# Fitting a minibinder to a bacterial thermonuclease

A tyrosine sits on one loop of this thermonuclease family protein from Bacillota, with an arginine beside it and another just beyond. That aromatic ring is the landmark of a site built mostly from loops and crowded with charges of both signs. The starting design, an 84-residue helical minibinder, laid its first helix across the site.

The target, possibly one domain of a larger protein: YLEQKALDSVKEVTGIFTQTISNDQRILAEFVRHVDGDTTVLRIDGKEQKVRFLLIDTPETVKPNTKVQPYGIEASNRTKELLSTASEITFEYDKGDKTDRYGRALGYIFVDGTLLQKTLVREGLARVAYIKEPNTKYLLELEEAQEKAENESLGI

The starting binder: QEREERRRRNEEEFKRKVVKDFKQELMEDLEEGGGSLGEVSEEVLREMFRYAEKNPDEIAKKPPEEAKREVKRKVEEELRRRSQ

The predicted pose of the binder on its target:
Amino acid sequence: YLEQKALDSVKEVTGIFTQTISNDQRILAEFVRHVDGDTTVLRIDGKEQKVRFLLIDTPETVKPNTKVQPYGIEASNRTKELLSTASEITFEYDKGDKTDRYGRALGYIFVDGTLLQKTLVREGLARVAYIKEPNTKYLLELEEAQEKAENESLGI
Amino acid sequence: QEREERRRRNEEEFKRKVVKDFKQELMEDLEEGGGSLGEVSEEVLREMFRYAEKNPDEIAKKPPEEAKREVKRKVEEELRRRSQ
Repeated sequence: YLEQKALDSVKEVTGIFTQTISNDQRILAEFVRHVDGDTTVLRIDGKEQKVRFLLIDTPETVKPNTKVQPYGIEASNRTKELLSTASEITFEYDKGDKTDRYGRALGYIFVDGTLLQKTLVREGLARVAYIKEPNTKYLLELEEAQEKAENESLGI
Repeated sequence: QEREERRRRNEEEFKRKVVKDFKQELMEDLEEGGGSLGEVSEEVLREMFRYAEKNPDEIAKKPPEEAKREVKRKVEEELRRRSQ
């Protein structure tokens, strides 16, 4: 946790100019282990981090006494499949909070160049949710995908 | 009018997220050998989930580790009362 704060400070002062030779804000990541439809563990900048996917919610699958929601298992399995079979995974922070109160990294996941949140929403396995400015970079794209899924009566 | 409805919906969504996150973090702790909570019976765990569902604001206002400890304590006290 303290290391991440220190890294963020360095990136703002020095790292941005030395690391941003390219115009790409996406950081190469490695899939470490599966968690759920809207969370995972990635290695980002050499450190394992729990990641909470911005702007989406997938159905709850946690027990006991929690009713498994429709498509919760499907969403979780789809996230696992996409991440475990990817050739390249990149992660992108937005402009707002970089972590939540649980210390999870907040951002966007790209699997072989495709926004993972968009794939899940387009397939009806996630819905656009938890909108909080300014962490809204891909919101319009996700809302469009959600409308297409609803027009096709897919999923949730 | 639409801003007010959107704000209310967002507040309810975030309350649901607080509960979902609490449950997920609690399960991850237990999978790692209980962590700071120690051993938790299935009955206590079930009641902790129910407690969080009924008290999202209480969970949200405390640091996560404190919230887990306080919920466990309250649930265990209630279960002891029920067994009398």

All structures and binding effects here were computed, not measured, and may be mistaken. A script chose the replacements, making each mutant from the running best, which at first was the starting design.

## 1. K17V and P63Q

Together, K17V and P63Q made a poorer predicted binder. In helix 1, the binder's Lys17 had rested against the target's Tyr130, despite the nearby positive charges of Arg52 and Arg104. Its loop residue Pro63 had only grazed the target's Arg101. The mutant could not be placed reliably, so its new contacts were unknown, and neither replacement could be singled out.

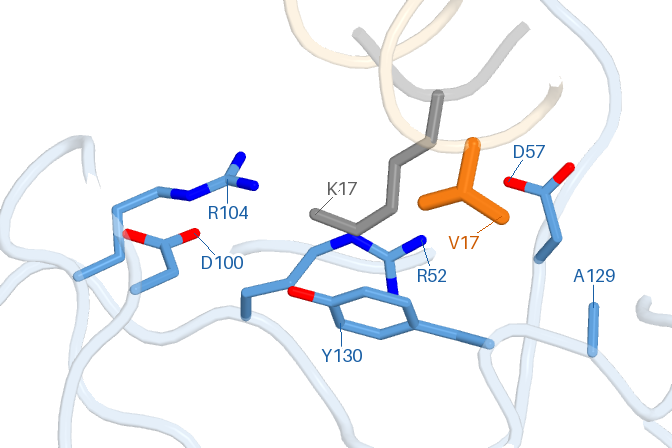
K17V near the target's Arg52, Arg104 and Tyr130, with the old side chain gray, the new one orange and target residues blue. The close-ups each come from a single predicted structure, whose polar contacts are dashed; the text counts only contacts that most of the models share.

## 2. L45Y, F49R and P64N

The mutant carrying L45Y, F49R and P64N was a far poorer predicted binder. Leu45 and Phe49, in binder helix 2, had covered the target loop from Val62 to Pro64. The binder's own Pro64, in helix 4, had leaned on the target's Arg101 and Tyr102. No dependable pose emerged, plausibly because all these nonpolar contact residues became more polar at once.

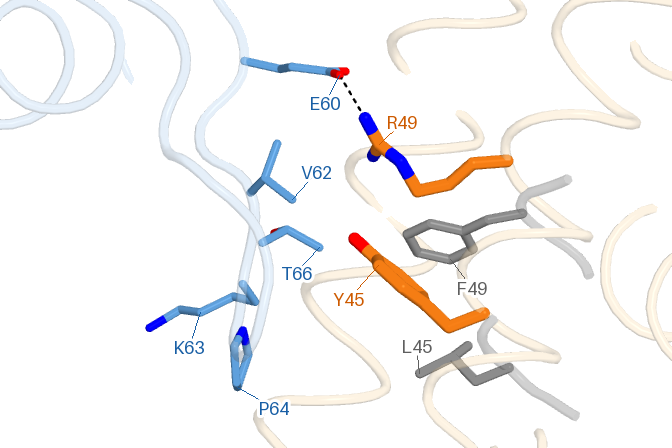
F49R and L45Y beside the target's Val62, Lys63 and Pro64.

## 3. E28Q and R50I

With E28Q and R50I, the design was neither a better nor a poorer predicted binder. At binder position 28 in helix 1, a salt bridge to the target's Lys50 became a hydrogen bond, apparently an adequate substitute. In helix 2, Ile50 gave up the arginine's faint contact with the target's Asn65. The binder's Lys20 also settled against the target's Glu60.

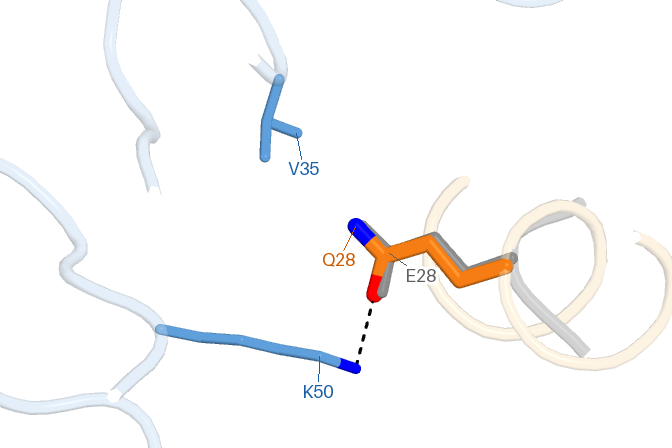
E28Q with the target's Val35 and Lys50.

## 4. K62R

K62R left predicted binding about where it was. This binder loop residue hydrogen-bonded to the target's Arg101 through its backbone, which arginine offered just as lysine had. Elsewhere, the binder's Gln24 lost its hydrogen bond to the target's Arg104, at no evident cost.

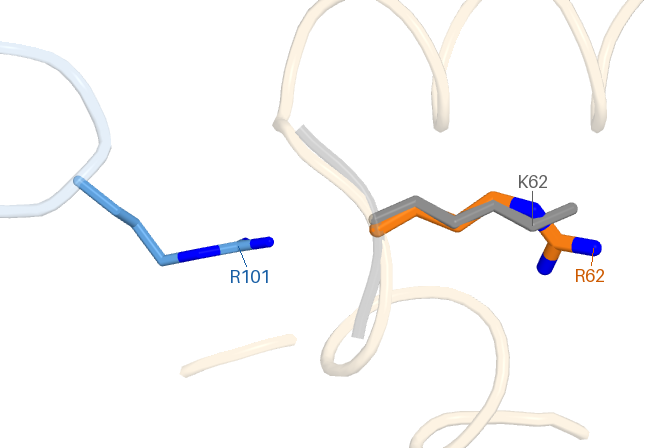
K62R next to the target's Arg101.

## 5. K20R, E53A and K62Q

A far poorer predicted binder came from K20R, E53A and K62Q, and its pose was uncertain. Lys20 in binder helix 1 had formed salt bridges with the target's Asp38 and Asp57 and a hydrogen bond to the backbone of Thr58. The binder's Glu53 had merely brushed the target's Thr66, while its Lys62 had bonded through the backbone.

Arginine keeps the charge, but its broad, flat tip may not fit where lysine's compact amine did. That made K20R the likeliest culprit, though it was not tested alone.

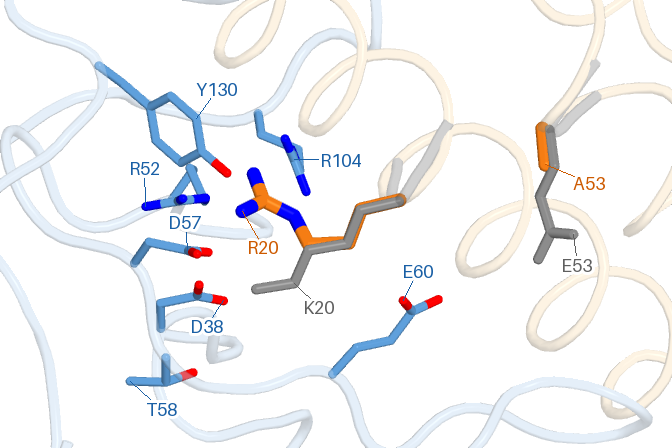
K20R and E53A, laid onto the earlier design's pose, with the target's Asp38, Asp57, Thr58 and Glu60.

## 6. D21Y and E25Y

Introducing D21Y and E25Y gave a much poorer predicted binder. Both acids in binder helix 1 had lain against the target's Tyr102, with Asp21 paired to the target's Arg104 and Glu25 to its Lys50. Tyrosines add bulk and cannot form those salt bridges. Either effect could have contributed, but the modelled complex was too uncertain to tell.

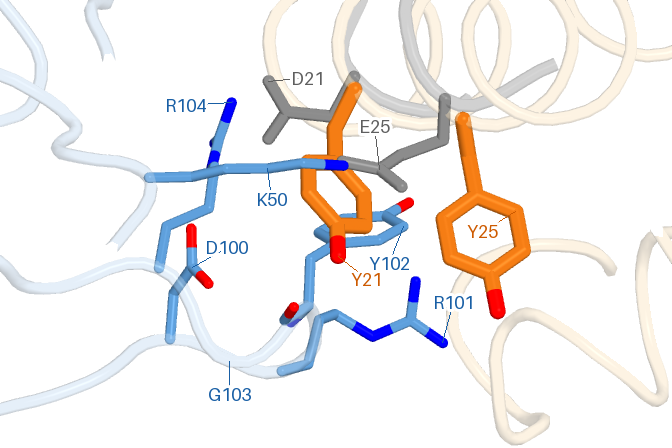
D21Y and E25Y, laid onto the earlier design's pose, near the target's Lys50, Tyr102 and Arg104.

## 7. F22W

F22W made no appreciable difference to predicted binding. Phe22 in binder helix 1 had scarcely reached the target's Tyr102, whereas Trp22 hydrogen-bonded to it through the backbone. Meanwhile, the binder's Ile59 lost its backbone hydrogen bond to the target's Arg101, so gain and loss may have cancelled.

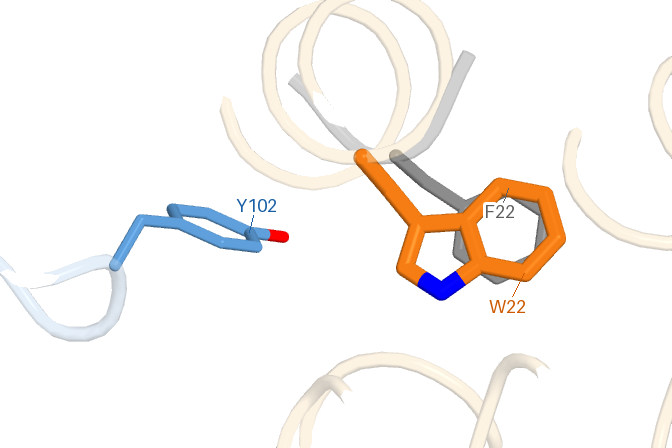
F22W beside the target's Tyr102.

## 8. K23W and Q24L

The pair K23W and Q24L produced a poorer predicted binder, with no trustworthy pose. In binder helix 1, Lys23 had made a salt bridge to the target's Glu60 and a hydrogen bond to Thr66. The binder's Gln24 had hydrogen-bonded to the target's Thr39 and Arg104. Hydrophobic side chains probably served this polar stretch less well, although the two effects could not be separated.

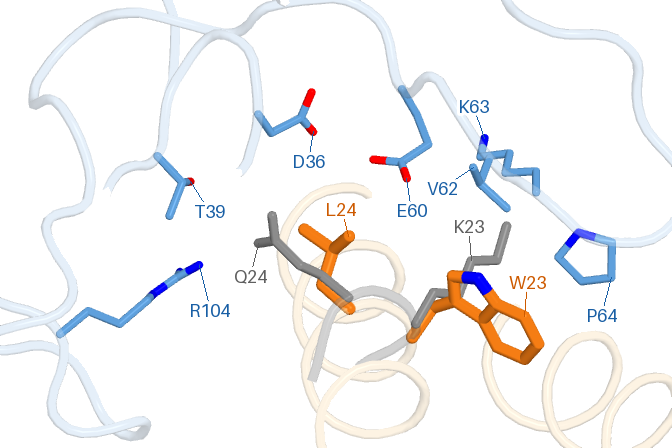
K23W and Q24L among the target's Thr39, Glu60, Val62 and Arg104.

## 9. K17Y

On its own, K17Y yielded a poorer predicted binder. It removed the binder lysine's positive charge from the vicinity of the target's Arg52 and Arg104 and offered a ring to Tyr130, yet the complex could no longer be modelled with confidence. With valine also having appeared in a poorer mutant, a slender, flexible chain may suit this spot better than a branched or aromatic one.

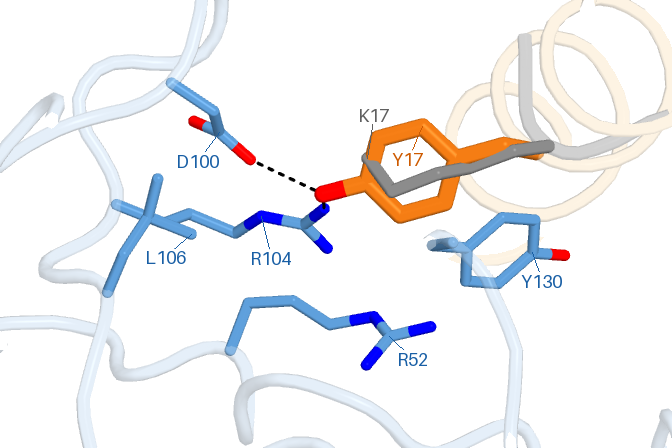
K17Y near the target's Arg52, Arg104 and Tyr130.

## 10. E25I

Predicted binding held steady with E25I. The binder's Ile25 still lay against the target's Tyr102 but could not pair with Lys50. The binder's Glu32, about two helical turns along, took over that salt bridge, which may explain why the acid at position 25 was dispensable.

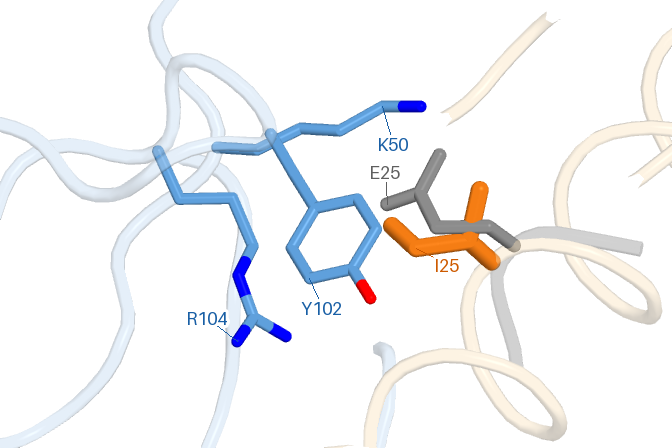
E25I with the target's Lys50, Tyr102 and Arg104.

## 11. R50Q

R50Q was about as good a predicted binder as the running best. The binder's Arg50 had only skimmed the target's Asn65, and glutamine made no lasting contact, consistent with a peripheral position. New contacts from the binder's Met27 to the target's Lys63, and from its Glu28 to the target's Lys50, brought no clear benefit.

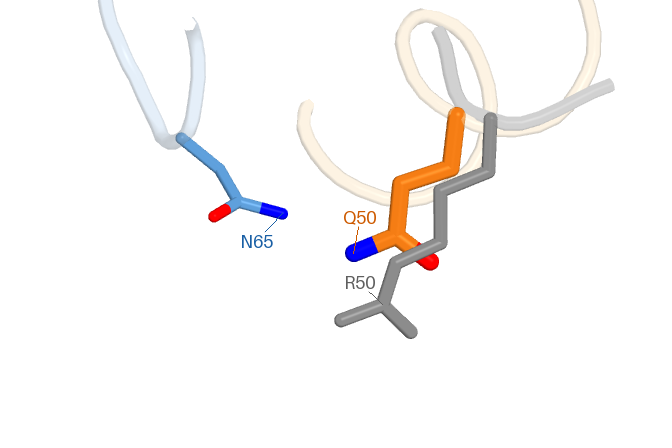
R50Q near the target's Asn65.

## 12. Q24E, F49W and P64F

Combining Q24E, F49W and P64F made the design a far poorer predicted binder. The binder's Gln24, partner of the target's Thr39 and Arg104, became an acid. Larger side chains replaced its Phe49, against the target's Val62 loop, and its Pro64, against Arg101 and Tyr102. Crowding or an ill-placed charge could have been responsible, but without a credible pose the cause remained open.

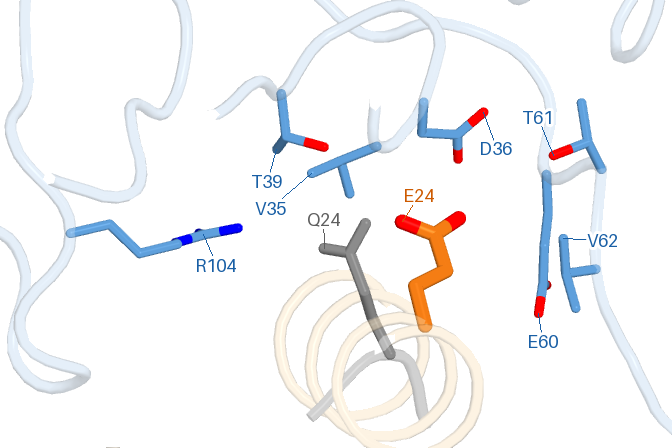
Q24E among the target's Asp36, Thr39, Glu60 and Arg104.

## 13. K23L, E25V and I59V

K23L, E25V and I59V left the design a comparable predicted binder. The binder's Leu23 lost the lysine's bonds to the target's Glu60 and Thr66 and just brushed Lys63. Its Val25 kept contact with Tyr102 but lost the salt bridge to Lys50, and Val59 in helix 3 no longer hydrogen-bonded to Arg101. The binder's Phe49 also slipped off the target's Val62.

Other changes may have compensated. The binder's Glu53 paired with the target's Lys63, its Lys20 met Glu60, and its Lys17 moved away from Arg52. None of this was carried forward, so the starting design remained the running best.

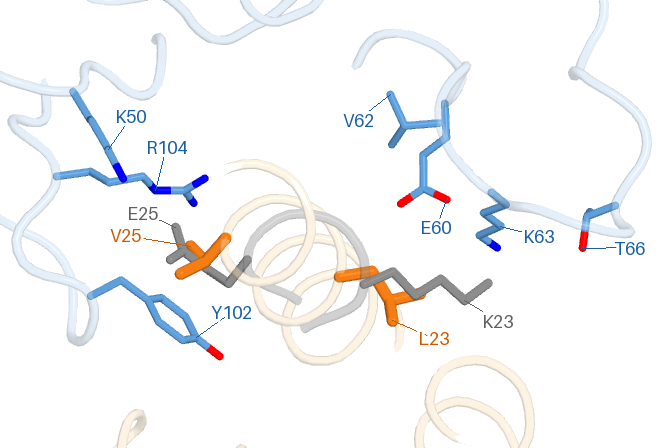
E25V and K23L with the target's Lys50, Glu60, Lys63 and Tyr102.

## 14. K23R and A60L

With K23R and A60L came a better predicted binder, which became the running best. The binder's Arg23 kept the salt bridge to the target's Glu60, though not the hydrogen bond to Thr66. In helix 3, Leu60 traded alanine's backbone hydrogen bond to the target's Arg101 for close packing against that residue. An arginine's hydrocarbon stem can be a good partner for leucine, but either replacement might have supplied the gain.

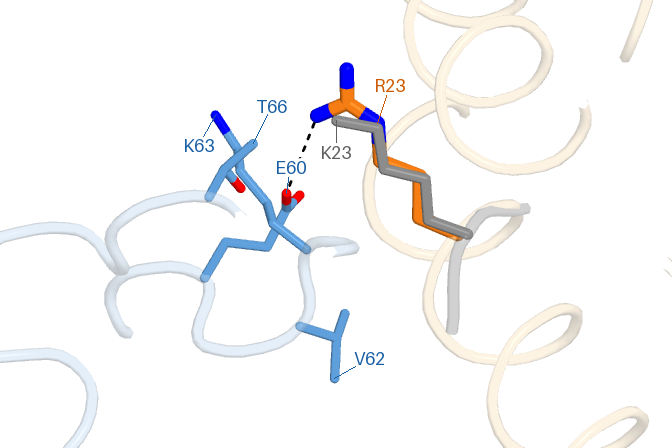
K23R beside the target's Glu60, Lys63 and Thr66.

## 15. E28N and E32Q

E28N and E32Q did little to predicted binding and were not kept. In binder helix 1, Asn28 retained only a glancing contact with the target's Lys50 in place of a salt bridge, and Gln32 lost the acid's slight contact with Arg33. The binder's Phe49 also left the target's Val62. Negative charge at this end of the helix again seemed optional.

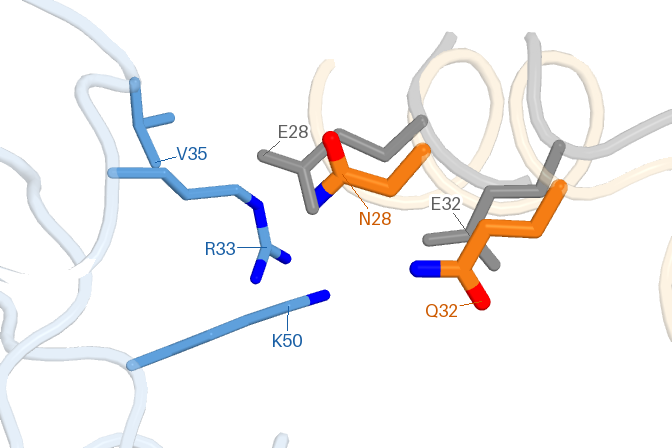
E28N and E32Q near the target's Arg33, Val35 and Lys50.

## 16. V18A, E31R and L37V

The set V18A, E31R and L37V gave a better predicted binder and was carried forward. The binder's Ala18, like the valine before it, hardly met the target's Tyr102, and loop position 37 stayed clear of the target. In helix 1, Arg31 lay against the target's Arg33, where glutamate had made no stable contact. Arginines can stack despite their like charges, but the contacts did not establish which replacement helped.

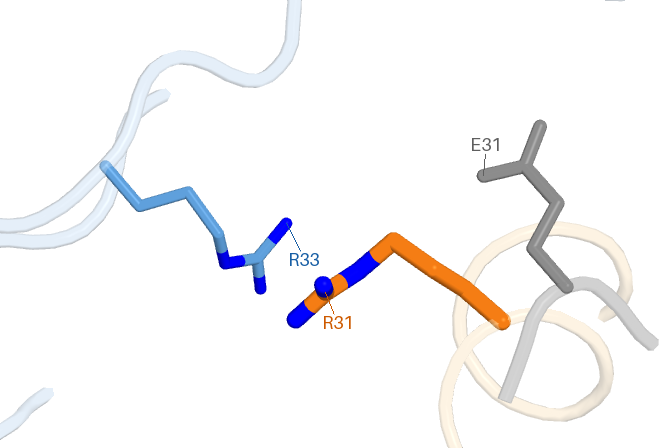
E31R alongside the target's Arg33.

## 17. K68F

K68F alone made a better predicted binder and joined the running best. Lys68 in binder helix 4 had made no lasting contact with the target, and Phe68 only just reached Tyr102. The binder's Glu25 also came to rest against the target's Arg104. Such small changes hardly explained the gain, though the ring may have steadied the binder's own packing near the tyrosine.

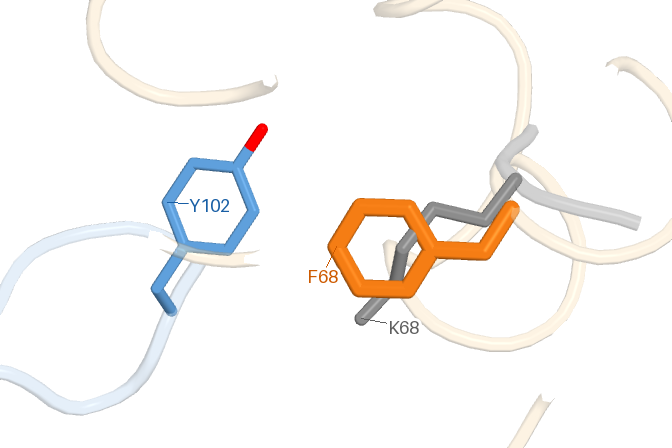
K68F near the target's Tyr102.

## 18. K20Y, E25F and L60E

After K20Y, E25F and L60E, the design was a far poorer predicted binder, and its pose shifted. The binder's Tyr20 still touched the target's Glu60 but lost the lysine's bonds to Asp38, Asp57 and Thr58. Phe25 stayed against the target's Tyr102 without the salt bridges to Lys50 and Arg104. The binder's new Glu60 barely reached the target's Arg101, despite their opposite charges.

The binder's Glu13, Arg23 and Gln24 also lost polar bonds to the target, and new contacts from its Asn10 to Ile131 and its Phe22 to Tyr102 did not make up for the losses. Losing Lys20 was a plausible main cause, though not an isolated one.

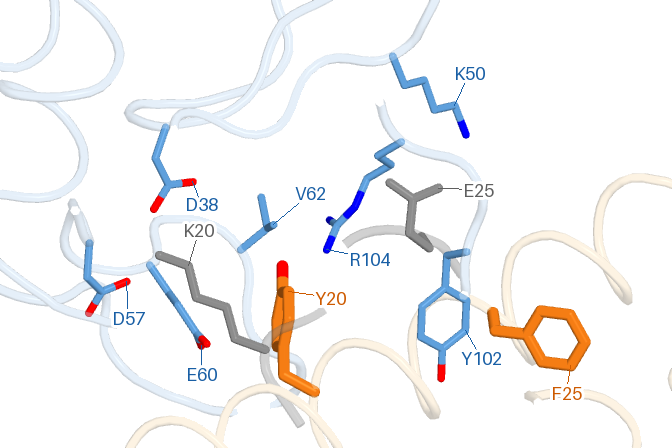
K20Y and E25F with the target's Asp38, Lys50, Asp57, Glu60 and Tyr102.

## The final design

The best design was mutant 17, carrying V18A, K23R, E31R, L37V, A60L and K68F. It was a far better predicted binder than the start, with a confidently modelled interface.

Its sequence: QEREERRRRNEEEFKRKAVKDFRQELMEDLREGGGSVGEVSEEVLREMFRYAEKNPDEILKKPPEEAFREVKRKVEEELRRRSQ

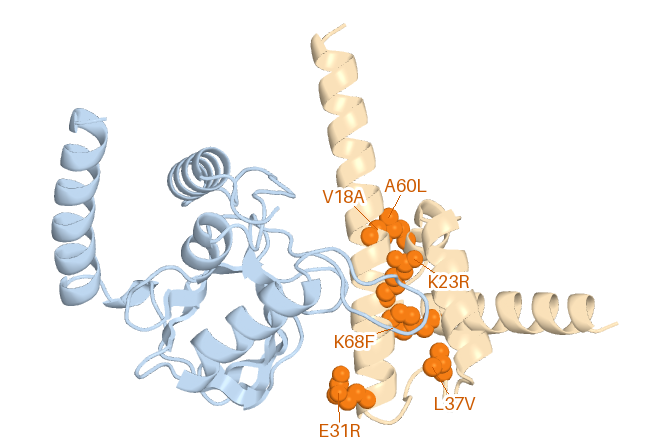
The final complex, with the target pale blue, the binder pale orange and side chains that differ from the start as orange spheres.

## What this target wants

The predictions favored a polar, charge-matched face on binder helix 1. Lys20 served the target's Asp38 and Asp57, Asp21 paired with Arg104, Gln24 hydrogen-bonded there too, and Arg23 met Glu60. Glu13 and Lys17 lay against the target's Tyr130.

Around that helix, they favored nonpolar cover for the target's loops: Met27, Leu45 and Phe49 over the Val62 loop, and Leu60 and the binder's Pro64 against Arg101, with Phe68 near Tyr102. Binder positions 28, 32 and 50 were forgiving, and position 25 accepted isoleucine or valine.

The clearest single replacement to avoid was tyrosine at binder position 17. Every mutant altering binder position 20, 21, 24, 45, 49 or 64 was also a poorer predicted binder, so the predictions favored leaving those alone, although each was changed only in combination with others.